Side-chain edits in a nanobody directed at a DUF7683 protein

The target was a DUF7683 domain-containing protein from Enterobacterales, possibly a single domain of it: MTIAYTIDVYSKVDEALLLEIEIPENKLSDVAEIMGWSEEDKKEFSLGIGVYNINESQAIKLESLLCKKFYSSDNSLQMSGGSV

The starting binder was a nanobody, numbered here sequentially along its chain: EVQLVESGGGVVQPGGSLRLSCAASGFTLRGYILYWYRQAAGIERELIASISSKGGALYVDSVKGRFTISRDNSENTMYLQMNSLRAEDTGLYYCAALEIELADDPGDEPIDYWGQGTLVTVSS

The two are predicted to dock like this:
């Protein structure tokens, strides 16, 4: 079983899923620090459990970490894992 | 050689049901976000449902509770089950696929595939 971890970009206007951005497994530790996760959150995310809202401050740090622009005030961001 | 092909459209009475299929050839649907759009006469194409690479479904309000999107990666096919059809559901239905973005990819050429559409007519 393969678990994919993504940042999910939704439109605030129509709630559409606009984009999924892969999070490489070797960056999950840095992601956990940016998100401020407890040990329980880290465990749940590693198992592909949980959906986590991403605020603006976190989004900007994640853009730096992943070298990719995806934040807009017109969109909402969540982080999730799941089987692919 | 890469294509999405919709099928299952037809003429149905109000309150009826149809099941649309979207079959991919030349690539695998795994790793793609999949969408259903529809276009009625005189209206721009509108998104009605999506299913994430991990199987999470979303719907616009006008179809919630009546339509169900699903995917079967082993059959390389996406489906739209449409129940309780209404006259306003008449239109040309398209499937679309968007590959998830990989880290460190600048994303300057997003991949986007469209089907040719299948016609649904709801009339008494």
């Amino acid at each position: 079983m393969t678990i994919a971890y993504t940042i999910d970009v939704y439109s605030k206007v129509d709630e559409a899923l606009l984009l999924e951005i892969e999070i490489p497994e070797n960056k999950l530790s840095d992601v956990a620090e940016i998100m401020g996760w407890s040990e329980e959150d880290k465990k749940e995310f590693s198992l592909g459990i949980g959906v986590y809202n991403i605020n603006e401050s976190q989004a900007i740090k994640l853009e730096s970490l992943l070298c990719k622009k995806f934040y807009s005030s017109d969109n909402s961001l969540q982080m999730s894992g799941g089987s692919v | 050689e890469v294509q999405l092909v919709e099928s299952g459209g037809g003429v149905v009475q109000p309150g009826g049901s149809l099941r649309l299929s979207c079959a991919a050839s030349g690539f695998t649907l795994r790793g793609y976000i999949l969408y259903w759009y529809r276009q009625a006469a005189g209206i721009e194409r509108e998104l009605i449902a999506s299913i994430s690479s991990k199987g999470g479904a979303l719907y616009v309000d006008s179809v919630k509770g009546r339509f169900t999107i699903s995917r079967d990666n082993s059959e390389n096919t996406m489906y739209l089950q449409m129940n309780s059809l209404r006259a306003e559901d008449t239109g040309l239905y398209y499937c679309a696929a968007l590959e998830i973005e990989l880290a460190d990819d600048p994303g300057d050429e997003p991949i986007d595939y469209w089907g040719q559409g299948t016609l649904v007519t709801v009339s008494s």

All structures and changes in binding described below were predicted by computation, and none was observed experimentally.

The first design changed binder lysine 54 to serine and leucine 58 to arginine. Lys54 had formed salt bridges with target Asp8 and Glu20 and hydrogen bonds with Thr6 and Ser80, while Leu58 lay against target Tyr10 and Leu17. Predicted affinity decreased. Arg58 paired with target Glu15, but Ser54 only grazed the surface, so the lost lysine network probably outweighed the new salt bridge.

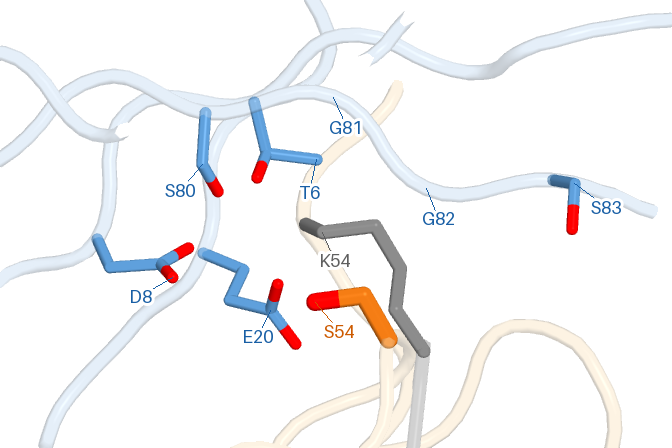
Lysine 54 to serine near target Thr6, Asp8, Glu20 and Ser80, with the old side chain gray, the new one orange and target residues blue. The close-ups each come from a single predicted structure, whose polar contacts are dashed; the text goes by what most predictions agree on, which may be fewer bonds.

With the starting sequence still the template, the next design changed isoleucine 33 to phenylalanine, tyrosine 35 to lysine and aspartate 105 to tyrosine. Ile33 had rested on target Leu17, Leu19 and Glu20, while Tyr35 and Asp105 hydrogen-bonded to target Leu17 and Lys68, respectively. The predicted loss was large. No reliable complex emerged, although crowding or added charge beside the target's leucines might explain the result.

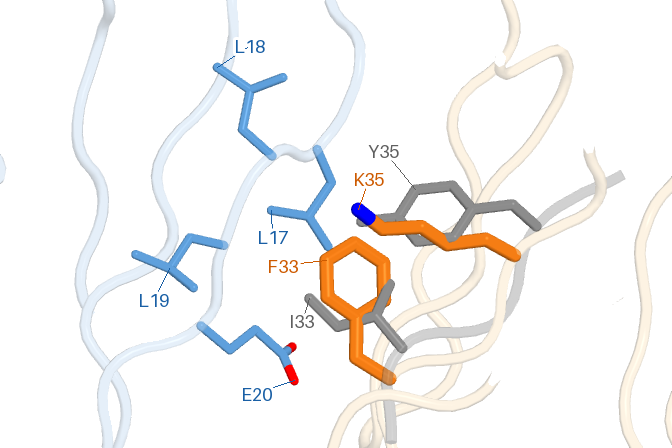
Isoleucine 33 to phenylalanine and tyrosine 35 to lysine, with target Leu17 through Glu20.

Arginine 30 to tryptophan was then paired with glutamate 101 to tyrosine. Arg30 had touched target Val84, and Glu101, in CDR3, had made backbone hydrogen bonds with target Glu20 and Glu22 and a salt bridge with Lys68. By the model, this design was far less likely to bind. Its placement was uncertain, but a neutral tyrosine could not have preserved the salt bridge.

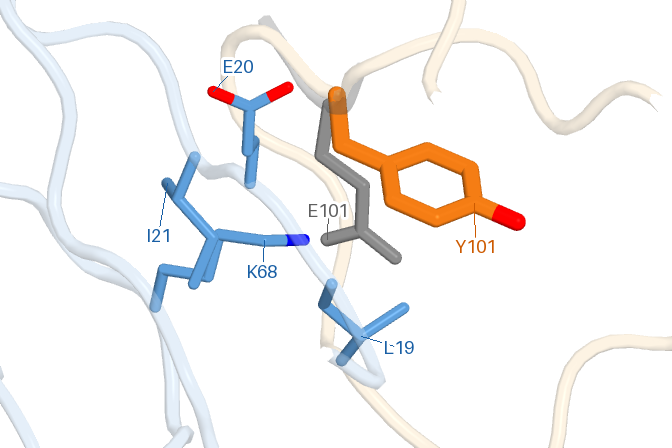
Glutamate 101 to tyrosine, with target Leu19, Glu20, Ile21 and Lys68.

The fourth design changed serine 52 to glycine and leucine 98 to glycine. Ser52 had only brushed target Leu17 and Glu20, as Leu98 had target Leu18. The design came out far behind in the prediction, without a dependable binding geometry. Such faint contacts did not explain the loss, though the glycines may have loosened the loops.

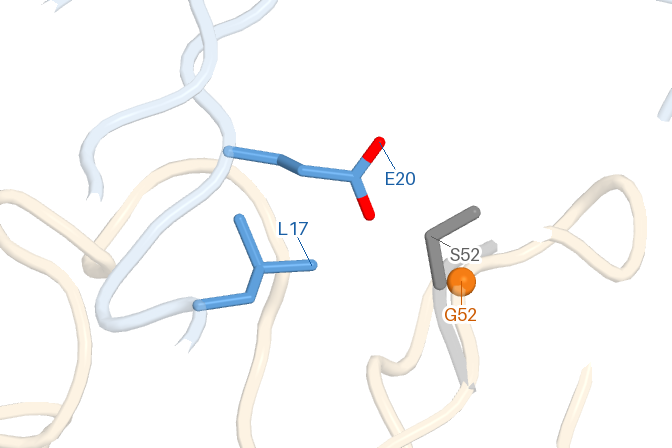
Serine 52 to glycine, overlaid on the template's pose beside target Leu17 and Glu20.

Lysine 54 to asparagine and glutamate 101 to phenylalanine replaced the binder's salt-bridge partners for target Asp8 and Glu20 and for target Lys68, respectively. The pair was predicted to impair binding severely. The model could not settle on a complex, plausibly because both charged anchors were gone.

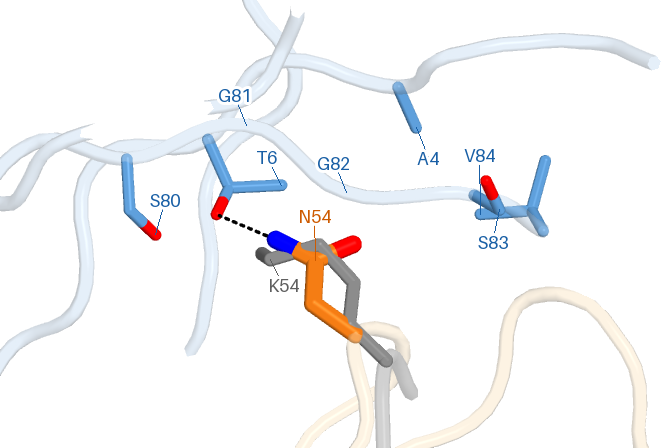
Lysine 54 to asparagine, with target Ala4, Thr6 and Ser80 through Val84.

Next came serine 52 to arginine with isoleucine 100 to leucine. Both original residues lay by target Glu20, Ser52 loosely and Ile100 in direct contact. Predicted affinity fell sharply, and no trustworthy contacts could be assigned. Either the bulk of arginine or the altered branching of leucine could have been responsible.

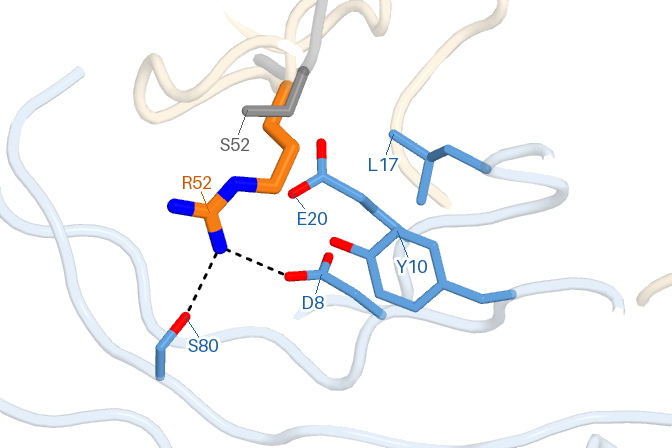
Serine 52 to arginine, with target Asp8, Tyr10, Leu17 and Glu20.

Isoleucine 100 to alanine, made alone, shortened the binder side chain that lay against target Glu20. A large predicted loss followed, with no well-defined complex. This suggested that the bulk of Ile100 mattered, either for packing or for supporting CDR3.

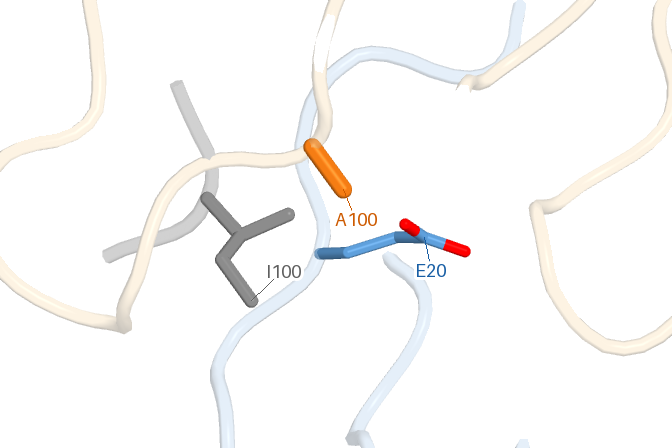
Isoleucine 100 to alanine beside target Glu20.

The eighth design combined serine 53 to glycine, isoleucine 100 to histidine and leucine 102 to phenylalanine. Ser53 had hydrogen-bonded to target Glu20, which Ile100 also touched, and Leu102 had contacted target Glu22 and Lys68. The model rated binding much less likely and left the orientation unresolved. Replacing Ile100 may have sufficed, although the serine hydroxyl was lost too.

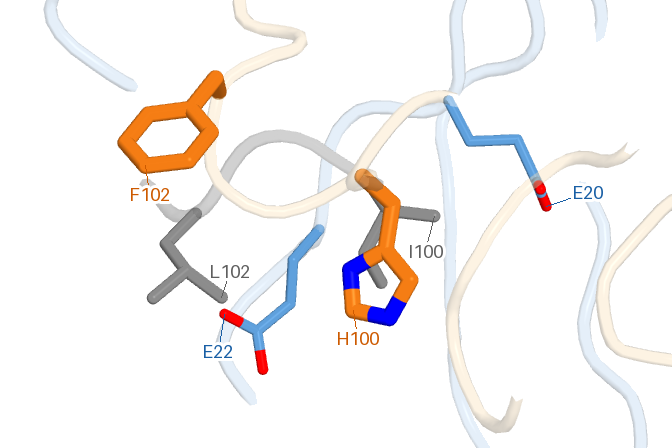
Isoleucine 100 to histidine and leucine 102 to phenylalanine, overlaid on the template's pose beside target Glu20 and Glu22.

The ninth design combined glycine 56 to arginine, leucine 58 to arginine and alanine 103 to tyrosine. Gly56 had lacked a stable contact, Leu58 had touched target Tyr10 and Leu17, and Ala103 had touched target Pro24. Predicted affinity increased, and this design became the template. Arg56 hydrogen-bonded to the backbone of target Gly81, and Arg58 stayed on target Tyr10. Tyr103 spread across target Pro24, Lys27 and Leu66 and made a backbone hydrogen bond to Glu22. Nearby, binder Glu101 gained packing against target Lys68, while binder Leu102 lost its contact with target Glu22. The ring's reach toward the target's helices and the added hydrogen bonds plausibly helped, but no edit could be credited alone.

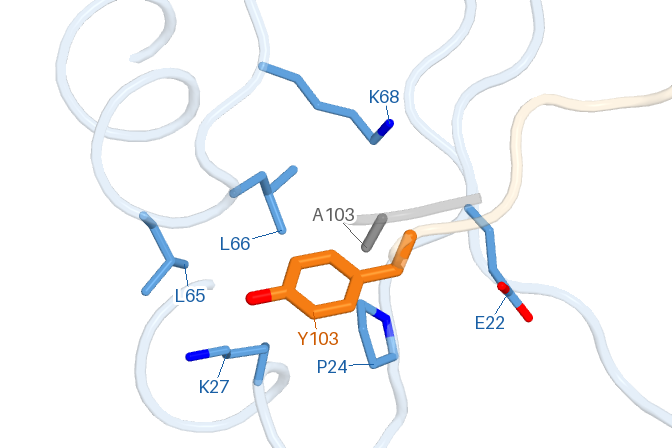
Alanine 103 to tyrosine, with target Glu22, Pro24, Lys27 and Leu66.

On this template, leucine 98 to arginine was paired with aspartate 108 to leucine. Leu98 had skimmed target Leu18 and Leu19, and Asp108 had no consistent partner. Predicted binding was essentially unchanged, and the template was kept. Arg98 lay on target Leu19 and hydrogen-bonded to the Leu18 backbone, contacts perhaps offset by the cost of partly burying a charge. Leu108 stayed off the interface.

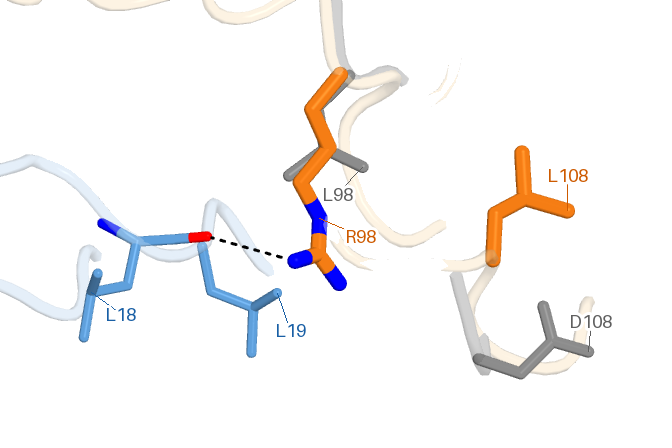
Leucine 98 to arginine and aspartate 108 to leucine, with target Leu18 and Leu19.

Tyrosine 35 to asparagine and leucine 98 to alanine altered the same region, where Tyr35 had bonded to the backbone of target Leu17 and Leu98 made only glancing contact. The design came out behind in the prediction. Neither new residue engaged the target, probably because both were too short, and binder Asp105 also lost its hydrogen bond to target Lys68.

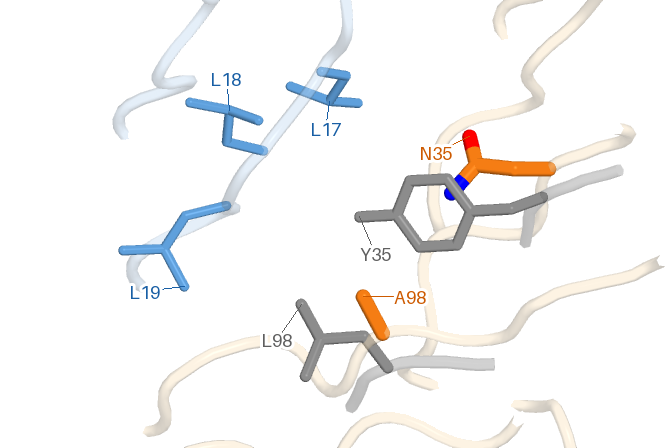
Tyrosine 35 to asparagine and leucine 98 to alanine, with target Leu17, Leu18 and Leu19.

The twelfth design changed serine 53 to tryptophan, lysine 54 to arginine and leucine 102 to tyrosine. Ser53 had bonded to target Glu20, Lys54 had bridged target Asp8 and Glu20, and the Leu102 backbone had bonded to target Lys68. The edits were predicted to impair binding. Trp53 reached target Ala4, Thr6 and Val84, and Tyr102 met target Glu22, but the serine's side-chain bond and the lysine's salt bridges disappeared. Binder Arg30 and Arg56 also lost contacts. The added packing apparently could not replace the polar network, even with a positive charge kept at position 54.

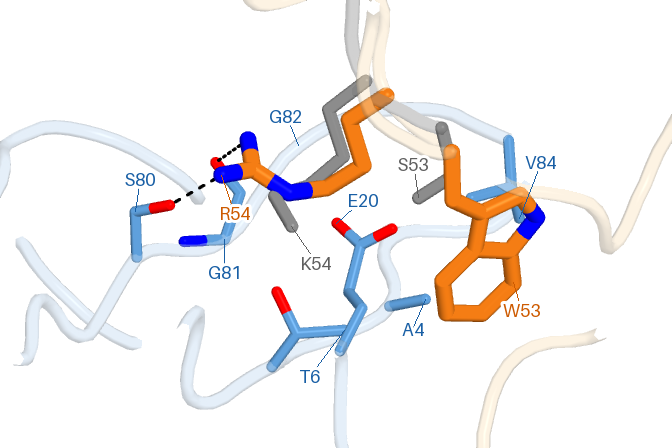
Lysine 54 to arginine and serine 53 to tryptophan, with target Ala4, Thr6, Glu20, Ser80 and Val84.

Isoleucine 100 to asparagine put a polar side chain of similar size at the binder's contact with target Glu20. The result was a predicted loss. Asn100 still touched Glu20, but binder Glu101 shifted from target Ile21 to Leu19, and binder Tyr103 lost its backbone bond to target Glu22. Isoleucine therefore seemed to help position the neighbouring stretch of CDR3.

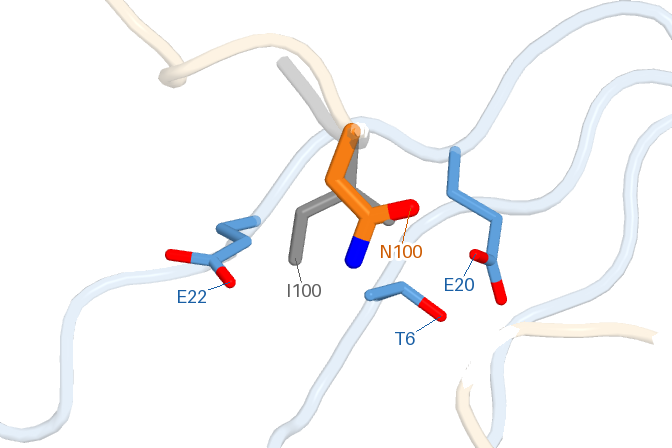
Isoleucine 100 to asparagine, with target Thr6, Glu20 and Glu22.

Glycine 31 to asparagine in CDR1 and proline 110 to glycine in CDR3 involved residues with no persistent target contact. The design came out ahead in the prediction, and both edits entered the template. Neither new residue engaged the target, so contacts did not explain the gain; an effect on loop conformation was one possibility.

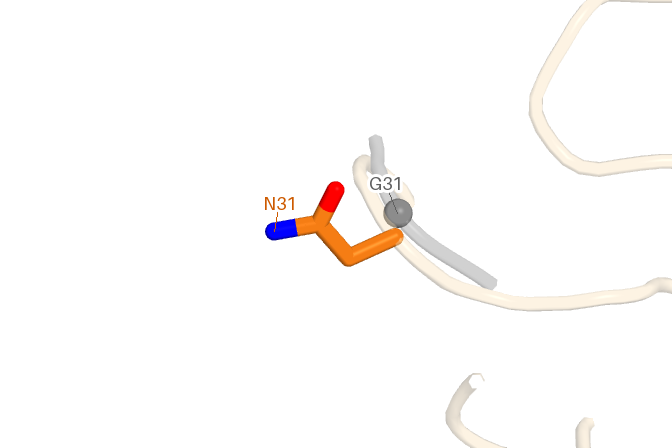
Glycine 31 to asparagine, with no target residue near enough to be drawn.

The following design changed isoleucine 33 to histidine, arginine 56 to asparagine and leucine 102 to tyrosine. Ile33 had covered target Leu17, Leu19 and Glu20, Arg56 had contacted target Val51 and Gly81, and Leu102 had its backbone bond to target Lys68. Predicted affinity decreased steeply, and no credible arrangement was found. A polar ring may have suited the leucine patch poorly, though its effect was not isolated.

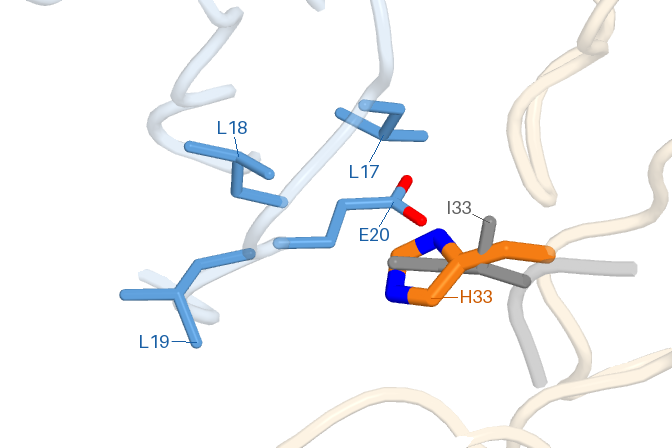
Isoleucine 33 to histidine, with target Leu17 through Glu20.

Tyrosine 35 to isoleucine and aspartate 105 to glutamate replaced binder residues that had hydrogen-bonded to target Leu17 and Lys68, respectively. This design was far less likely to bind, by the model. Glu105 kept the backbone bond, whereas Ile35 made no lasting contact, which pointed to the missing tyrosine as the likelier cause.

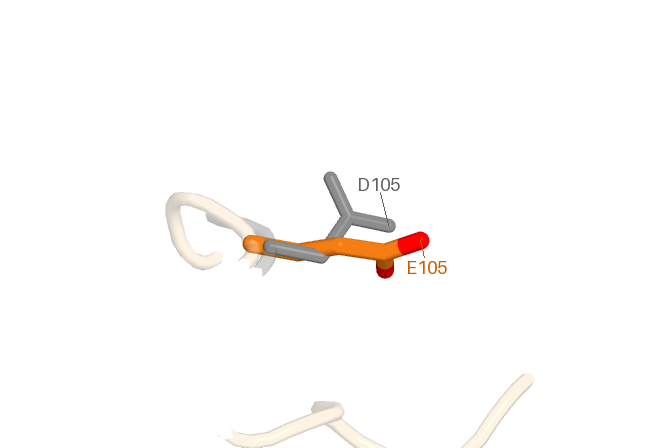
Aspartate 105 to glutamate, with no target residue near enough to be drawn.

Leucine 102 to tryptophan enlarged a binder residue whose only contact in the template was its backbone bond to target Lys68. The edit was predicted to improve binding and was retained. Trp102 kept that bond and lay against target Glu22, suggesting that its broad ring reached a surface the leucine no longer covered.

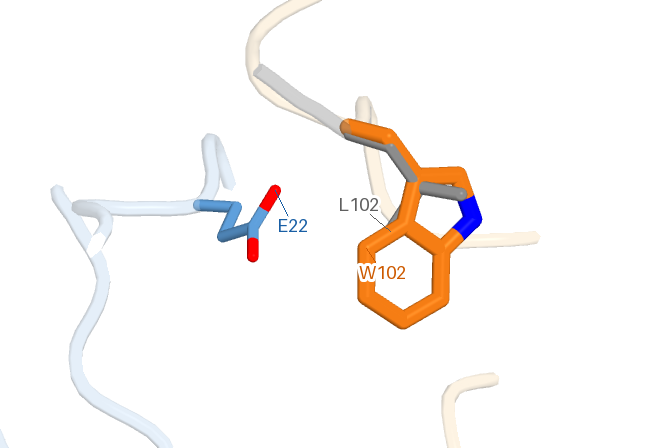
Leucine 102 to tryptophan beside target Glu22.

This design was the best overall and came out far ahead of the start in the prediction, carrying Asn31, Arg56, Arg58, Trp102, Tyr103 and Gly110: EVQLVESGGGVVQPGGSLRLSCAASGFTLRNYILYWYRQAAGIERELIASISSKGRARYVDSVKGRFTISRDNSENTMYLQMNSLRAEDTGLYYCAALEIEWYDDPGDEGIDYWGQGTLVTVSS

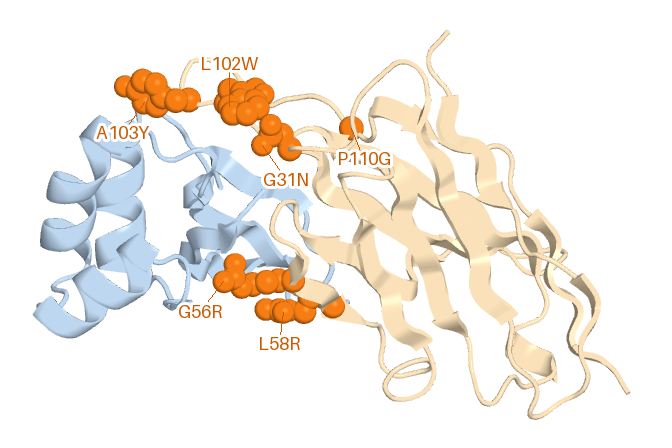
The final complex, with the target pale blue, the binder pale orange and side chains that differ from the start shown as orange spheres.

Taken together, the predictions favored a binder that met the target in three regions. At target Leu17 through Glu20, they favored an aliphatic Ile33 and a Tyr35 long enough to hydrogen-bond to the backbone. At the acidic target residues Asp8 and Glu20, they favored the small hydroxyl of Ser53 and the charge of Lys54, with Arg56 and Arg58 accommodated alongside. Along target Glu20 through Pro24 and the adjoining helices, they favored a branched, hydrophobic Ile100, an acidic Glu101 facing target Lys68, and aromatic rings at binder positions 102 and 103, of which only Trp102 was tested alone.

The predictions disfavored replacing Ile100 and, on the weaker evidence of combined edits, replacing Ile33, Tyr35, Ser52, Ser53, Lys54 or Glu101. Predicted gains came when that core was preserved and the edits extended its edges or lay in the loops outside the interface.